Side-chain replacements in an antibody Fv against leucyl/phenylalanyl-tRNA–protein transferase

The starting design is an antibody Fv that sits against the leucyl/phenylalanyl-tRNA–protein transferase (Aat) of Deinococcus radiodurans, mainly through its heavy chain. All structures and binding effects described here come from computer modelling, not from measurement.

Target sequence: MLAHMPAARTFLQHPDPLTREIAEGYAGGSFLMDNGDGLRWYGVPGRALVPLTEDAGLHVARRMRRELKHFRPSVDLAFDEVIAGCRGHLPGSPERDGEWISDELVEIYQHLHTTGLAHSFEVWQGDELAGGVLGLALGGAFIAESKFHRLTNGSKAALIHLAEHLDRQGFALLDAQIQNPHLATLGVYEVTDKEYRRLLRRALALDVEL

Starting design: VH: QVQLQESGPGLVKPSQTLSLTCSFSGFSLSTEGVGVGWIRQPSGKGLEWLAYIYWEDEKAYNPSLKSRLTISKDTSKNQVSLKITSVTAADTAVYFCARELEYSFHGWPEFDYWGQGTLVTVSS VL: DIQMTQSTSSLSASVGDRVTITCRASQGISNYLSWYQQKPGKAVKLLIYKASVLQSGVPSRFSGSGSGTDYTLTISSLQQEDFATYFCQQYYKIPYTFGQGTKLEIK

Here is the predicted structure of the unmutated complex.
Amino acid sequence: MLAHMPAARTFLQHPDPLTREIAEGYAGGSFLMDNGDGLRWYGVPGRALVPLTEDAGLHVARRMRRELKHFRPSVDLAFDEVIAGCRGHLPGSPERDGEWISDELVEIYQHLHTTGLAHSFEVWQGDELAGGVLGLALGGAFIAESKFHRLTNGSKAALIHLAEHLDRQGFALLDAQIQNPHLATLGVYEVTDKEYRRLLRRALALDVEL
Amino acid sequence: QVQLQESGPGLVKPSQTLSLTCSFSGFSLSTEGVGVGWIRQPSGKGLEWLAYIYWEDEKAYNPSLKSRLTISKDTSKNQVSLKITSVTAADTAVYFCARELEYSFHGWPEFDYWGQGTLVTVSS
Amino acid sequence: DIQMTQSTSSLSASVGDRVTITCRASQGISNYLSWYQQKPGKAVKLLIYKASVLQSGVPSRFSGSGSGTDYTLTISSLQQEDFATYFCQQYYKIPYTFGQGTKLEIK
């Protein structure tokens, strides 16, 4: 590969077979899960999307807006620590029942990080990693896989800072995959699978970088 | 050993505020992905979800009851509280608290551990 | 609100029987469905989540299946301790709603 192409075509045409396979699955509107029977591709009739701005519906309480100033964001500075945090393996993190990011999935994310598909988004208080988001950047779509916190409000701060960063970078989608009531309190909303695939196709055509 | 236990007044008069406390052990509400919710069961009827509170203080309420419900937590005491204002006979039920795990964007909400329940009767 | 219907309120069976309990949602719920077991005097127990995933510590004779609006809980070989009331619950959309329950009784 003679030059980096940030558009989704870089990964859909990537010389590494695993990177191509994963990019194709996500570009098709699927996502990976290990439902206790190995890694499989899933789709859902309703896909969860994070609004990128408060005007678009992202809910940021006034107190949280003030606290965000104490969290410094970064990209790809602590990838392995973010994965470990998402698994509950960081020092001081509680163990998680039925660890859902298997050793196999860790190896996949580490590999995808070397090819530029998988990323970590971090937030810091001073020199301490306060929280983060693990995900994939594919064209103008960021697909969030997992998040964690180490310090109070760290995962919320990471998600909000990520949304705002993606907006500044010209991304079209922050994909939270499966809706739940906690995400709903932050303004996360569902679209149909048909609408998701339409929005995804538009996002994949964008030439933006994380 | 995850355990949850509800406590409540037993008997409450109509129009008063019902206050319930869930005390738990074996986990912390400071842990990513952890929430505690309240579910009730009127005599001879099905279960009705009321509210959740999450590790980051986000709250979710049953919309049909939202104006009457307040959920709160005390992480240091491992307690979650629920208040229901302006009670009527329709609020007579067994009240359960339960732990809910939501692990990030692949997490599915499920109540994996429940308390034994506490009966609350609304009667003159 | 999404209505969850367990059309059978009571079911009689013998130890060793294969038992199927059904649950229907008023709209598609995308496998956002759990099954619970309730016994008198005991805490409610989660059996199945994500429509088909067996909760840790639950015997393998329990299984879940279905999609869209129609879901089933199956007990492949009924044991004495399985006589209880079984509830389904959707968690696709707030408010999270439960079926009315199916009481499984000794024949």

Residues are numbered sequentially along each chain. In CDR-H3, heavy Phe105 nestles among target Ala144, Leu159, Ala176 and Leu183, while heavy His106 lies against target Phe31, Met33 and Trp100. Heavy Glu32 and Glu58 form salt bridges with target Lys147 and Lys156, respectively, and tyrosines from both chains gather around target Pro181. Each design is compared with the parent sequence, the best one so far.

With light Val53→Leu, the predicted grip on the target neither tightens nor loosens appreciably. Valine at this CDR-L2 position has no lasting contact, whereas the longer leucine reaches target Asn35. Resting a hydrocarbon against a polar amide apparently adds little, and the parent sequence keeps valine.

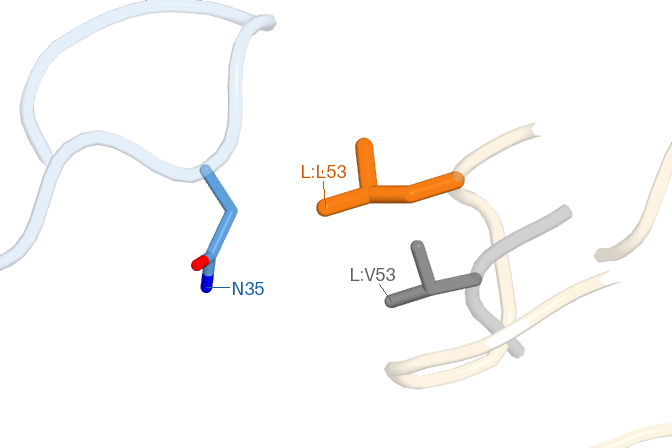
Light Val53→Leu beside target Asn35, with the old side chain gray, the new one orange and the target blue. Throughout, dashed lines are the polar contacts of just the one model drawn; only those that persist from model to model count as bonds in the text.

Heavy Glu100→Thr, in CDR-H3, is predicted to disfavor binding. The glutamate has no steady partner on the target, and the threonine variant cannot be placed reliably, so contacts do not explain the decline. The replacement is dropped.

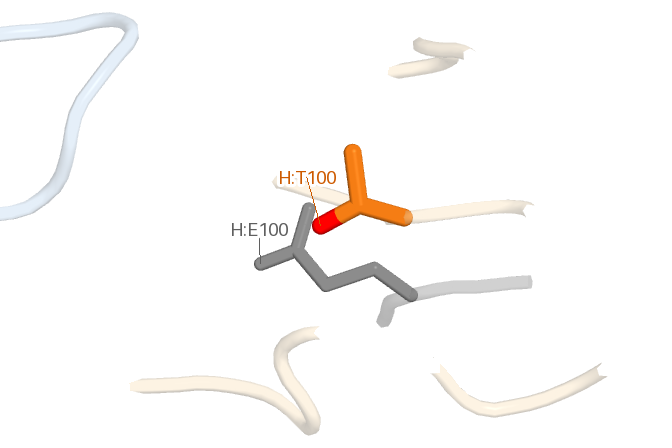
Heavy Glu100→Thr, with no target residue near enough to be drawn.

The modelled interaction between the target and the heavy Glu100→Ser variant benefits greatly. Serine makes no lasting target contact either, although elsewhere heavy Trp55 now meets target Lys156 and heavy Glu56 hydrogen-bonds to target Asn153. Losing the charge cannot be the whole explanation, since threonine loses it too. Perhaps the loop accommodates a small, unbranched residue more easily. This design becomes the parent sequence.

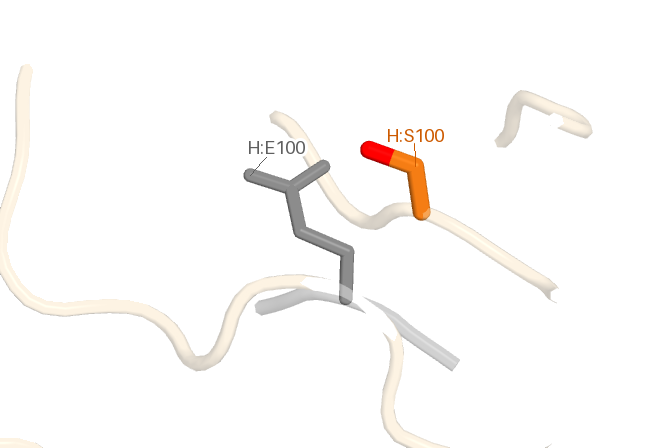
Heavy Glu100→Ser, with no target residue within drawing range.

The computed grip of the heavy Ser104→Trp variant loosens. This CDR-H3 serine hydrogen-bonds to target Ser146 and the backbone of target Lys147. Tryptophan trades those bonds for packing that reaches target Val133, Leu159 and Leu183, and the antibody shifts. The large ring may be competing for the pocket used by heavy Phe105. Serine stays.

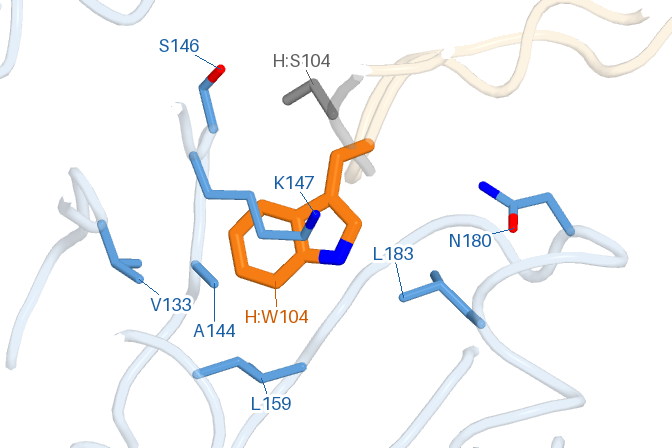
Heavy Ser104→Trp among target Val133, Ala144, Ser146, Lys147, Leu159 and Leu183.

Light Tyr96→Asn, in CDR-L3, is predicted to disfavor binding strongly. Tyrosine rests on target Pro181, but asparagine only grazes it, and the binding pose changes. Aromatic faces pair well with proline rings, and a short amide probably cannot give the same support. Tyrosine is retained.

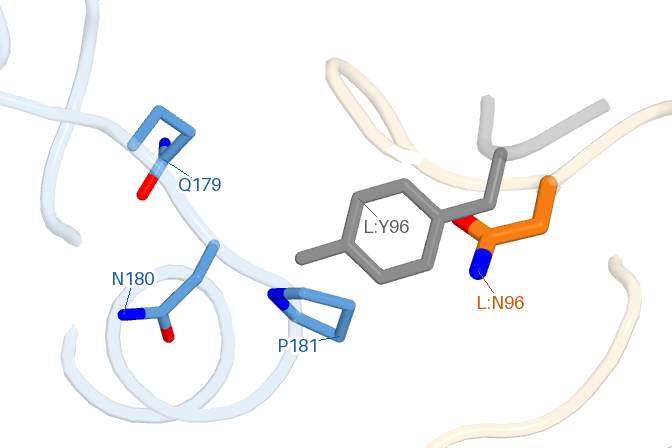
Light Tyr96→Asn beside target Gln179, Asn180 and Pro181.

The predicted interaction with the heavy Ser104→Asp variant benefits. Aspartate preserves serine's hydrogen bonds to target Ser146 and Lys147, and adds a hydrogen bond to target Trp100 and a salt bridge with target Arg96. A compact carboxylate seems to suit these polar neighbors better than either a hydroxyl or a bulky ring. Heavy Asp104 joins Ser100 in the parent sequence.

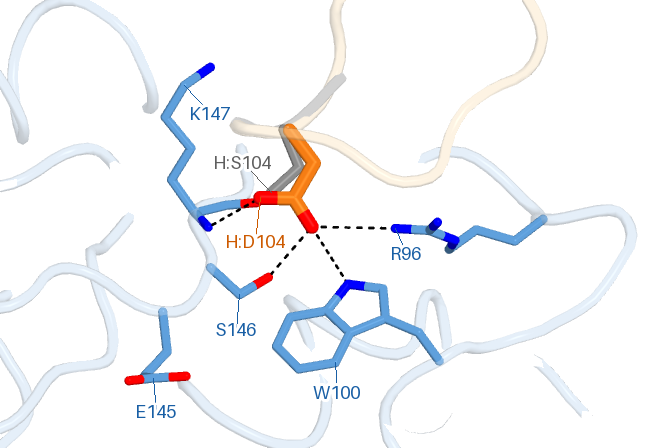
Heavy Ser104→Asp with target Arg96, Trp100, Glu145, Ser146 and Lys147.

With heavy Asp104→Glu + light Tyr49→Asn + light Ile94→Met, the modelled grip stays about the same. The pose shifts, and the longer acid exchanges target Arg96 for a salt bridge with target Lys147 and hydrogen bonds to target Asn180 and His182. Light Asn49, in the framework, loses tyrosine's hold on target Asp97. Light Met94 stays against target Gln179 and Pro181 but trades Asn180 for Ala184. Gains may offset losses, though the individual effects cannot be separated. None of these replacements is kept.

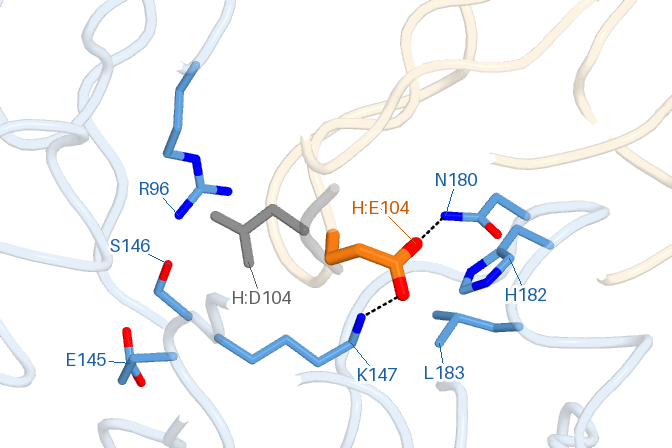
Heavy Asp104→Glu with target Arg96, Ser146, Lys147, Asn180, His182 and Leu183.

Heavy Glu32→Tyr, in CDR-H1, is expected to disfavor binding markedly. In the parent sequence, the glutamate hydrogen-bonds to the target backbone from Asn153 through Lys156, where a helix begins. Such sites expose backbone NH groups that welcome a carboxylate, and tyrosine presumably cannot cap them in the same way. The variant has no trustworthy pose from which to read new contacts, and it is set aside.

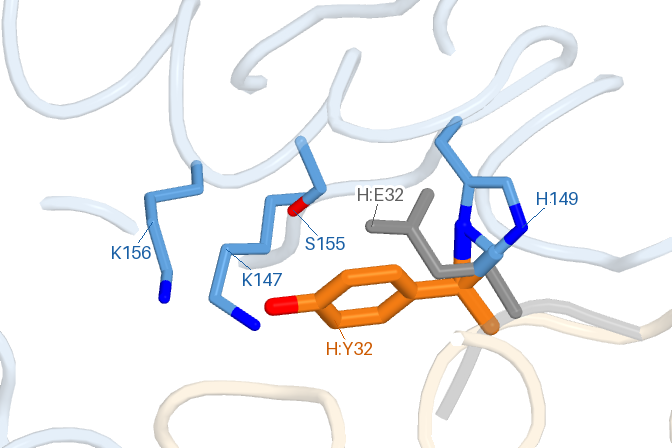
Heavy Glu32→Tyr near target Lys147, His149, Ser155 and Lys156, with the old binder overlaid on the new pose.

The computed interaction between the target and the light Tyr32→Val variant suffers. The CDR-L1 tyrosine leans on target Ile178, which valine scarcely reaches. Farther away, heavy Tyr52 and Tyr54 lose their packing against target Pro181. Hydrophobic character without sufficient reach appears inadequate here, and the parent sequence stands.

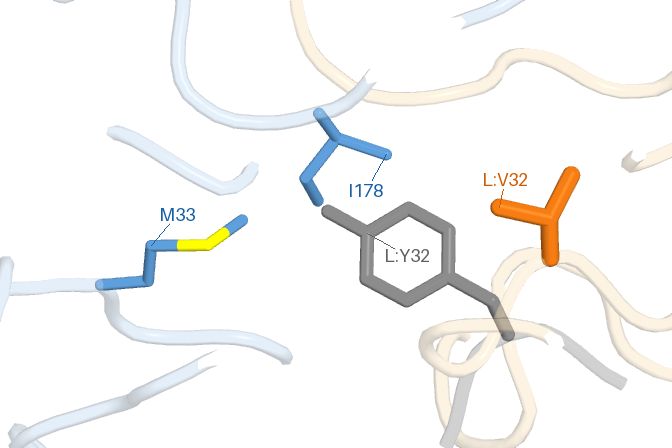
Light Tyr32→Val beside target Met33 and Ile178.

For heavy Glu102→Thr + heavy Tyr103→Trp + light Lys50→Gln, the predicted grip probably loosens. Heavy Thr102 still touches target Asn180 but lacks glutamate's hydrogen bond to it and its contact with target His182. Heavy Trp103 lies on target Asp97 and Gly98, whereas tyrosine lies on target Pro94 and His149. Light Gln50 gives up a marginal contact with target Asn35. The whole pose moves as well, and no single replacement can be blamed. The design is not carried forward.

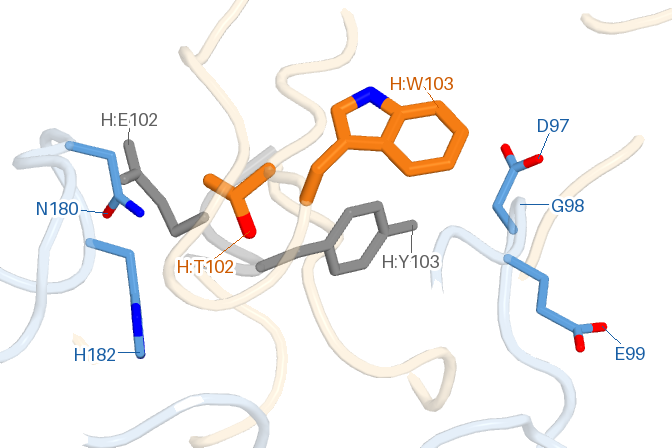
Heavy Glu102→Thr + heavy Tyr103→Trp near target Asp97, Gly98, Asn180 and His182, with the old binder overlaid on the new pose.

Light Val53→Thr has an essentially neutral influence on predicted binding. Valine now just brushes target Asn35, and threonine makes no persistent contact. Together with the leucine result, this suggests a tolerant position at the rim of the interface. Valine remains.

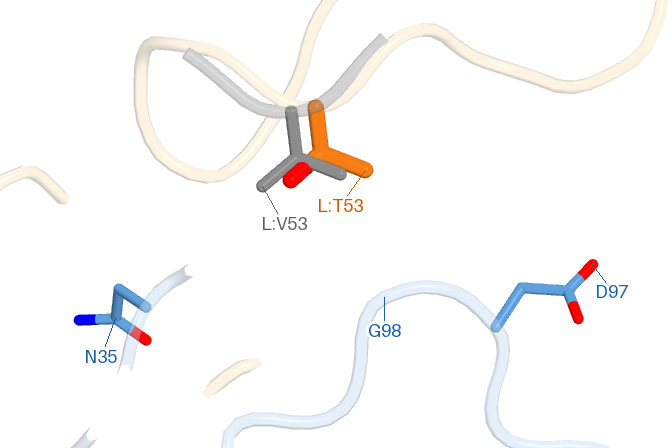
Light Val53→Thr near target Asn35, Asp97 and Gly98.

With heavy Ala60→Ser + heavy His106→Arg + light Ile94→Trp, the modelled interaction benefits. Like histidine, heavy Arg106 contacts target Met33 and Trp100 and hydrogen-bonds to target Gln177. It also reaches target Phe31, bonds to the backbone of target Leu32 and forms a salt bridge with target Glu145, a setting that plausibly suits a long side chain with a positive tip. Light Trp94 covers target Gln179 and Pro181, as isoleucine does, and meets Ala184 in place of Asn180. Heavy residue 60, in CDR-H2, only skims the target before and after. The credit belongs to the combination, which enters the parent sequence whole.

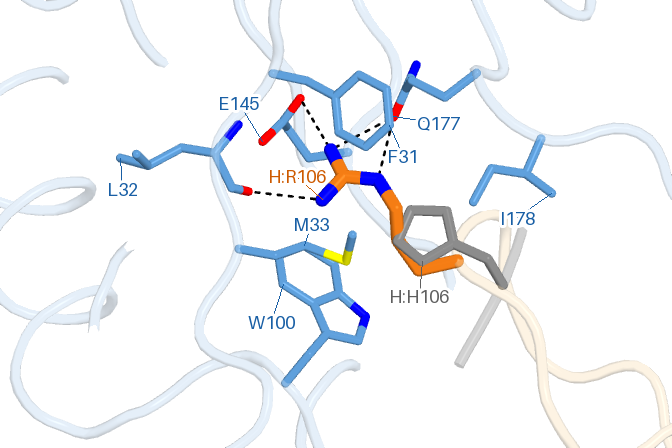
Heavy His106→Arg among target Phe31, Leu32, Met33, Trp100, Glu145 and Gln177.

The predicted grip of the heavy Tyr54→Leu variant loosens sharply. This CDR-H2 tyrosine spans target Pro181, His182 and Thr185 and hydrogen-bonds to the backbone of that histidine. Leucine retains only packing against target His182, suggesting that the helix is better served by a broad ring bearing a hydroxyl. Tyrosine is kept.

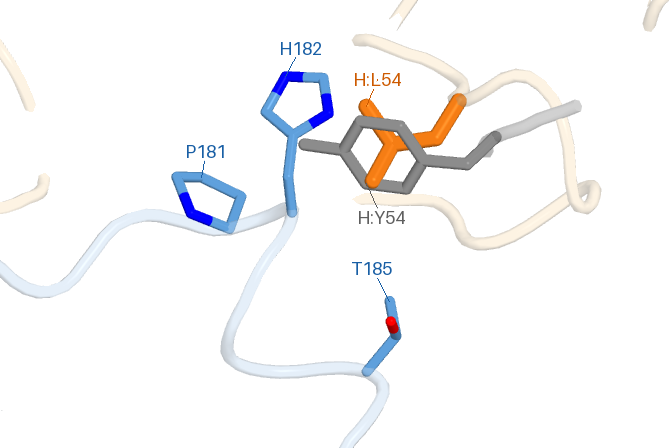
Heavy Tyr54→Leu against target Pro181, His182 and Thr185.

Heavy Glu32→Leu strongly disfavors binding in the model. Leucine settles against target Pro94, His149 and Arg150, giving up glutamate's hydrogen bonds to the target backbone from Asn153 through Lys156. Heavy Tyr54 also loses much of its hold. As with tyrosine at heavy position 32, the likely cause is the missing carboxylate cap. The replacement is rejected.

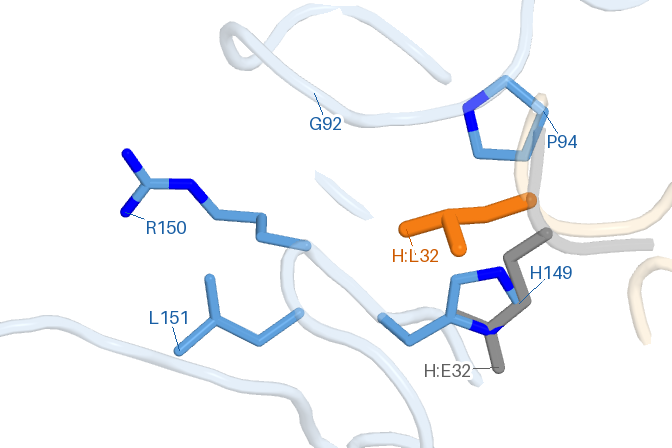
Heavy Glu32→Leu near target Pro94, His149 and Arg150, with the old binder overlaid on the new pose.

The best design of the series carries heavy Ala60→Ser + heavy Glu100→Ser + heavy Ser104→Asp + heavy His106→Arg + light Ile94→Trp. It is predicted to bind far better than the starting design, and its interface is modelled with confidence.

Final design: VH: QVQLQESGPGLVKPSQTLSLTCSFSGFSLSTEGVGVGWIRQPSGKGLEWLAYIYWEDEKSYNPSLKSRLTISKDTSKNQVSLKITSVTAADTAVYFCARSLEYDFRGWPEFDYWGQGTLVTVSS VL: DIQMTQSTSSLSASVGDRVTITCRASQGISNYLSWYQQKPGKAVKLLIYKASVLQSGVPSRFSGSGSGTDYTLTISSLQQEDFATYFCQQYYKWPYTFGQGTKLEIK

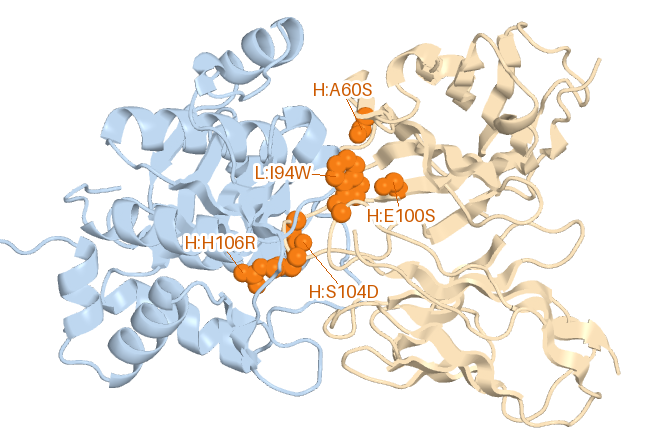
The final complex, with the target pale blue, the binder pale orange and side chains that differ from the start as orange spheres.

Against this target, the predictions favor carefully placed charges supported by aromatic packing. They prefer glutamate at heavy 32, facing the start of the target helix at Gly154, and an acid at heavy 104, where aspartate pairs with target Arg96. They favor tyrosines at heavy 54 and light 96 around target Pro181, and at light 32 against target Ile178. Heavy Phe105 occupies the hydrophobic pocket, although no design tests an alternative. Heavy Arg106, facing target Glu145, is favored as part of a set with light Trp94 and heavy Ser60. Away from direct contact, heavy 100 does best with serine, while light 53 tolerates modest changes.

The predictions argue against removing the carboxylate at heavy 32, shrinking those tyrosines, putting threonine at heavy 100 or crowding heavy 104 with a large ring.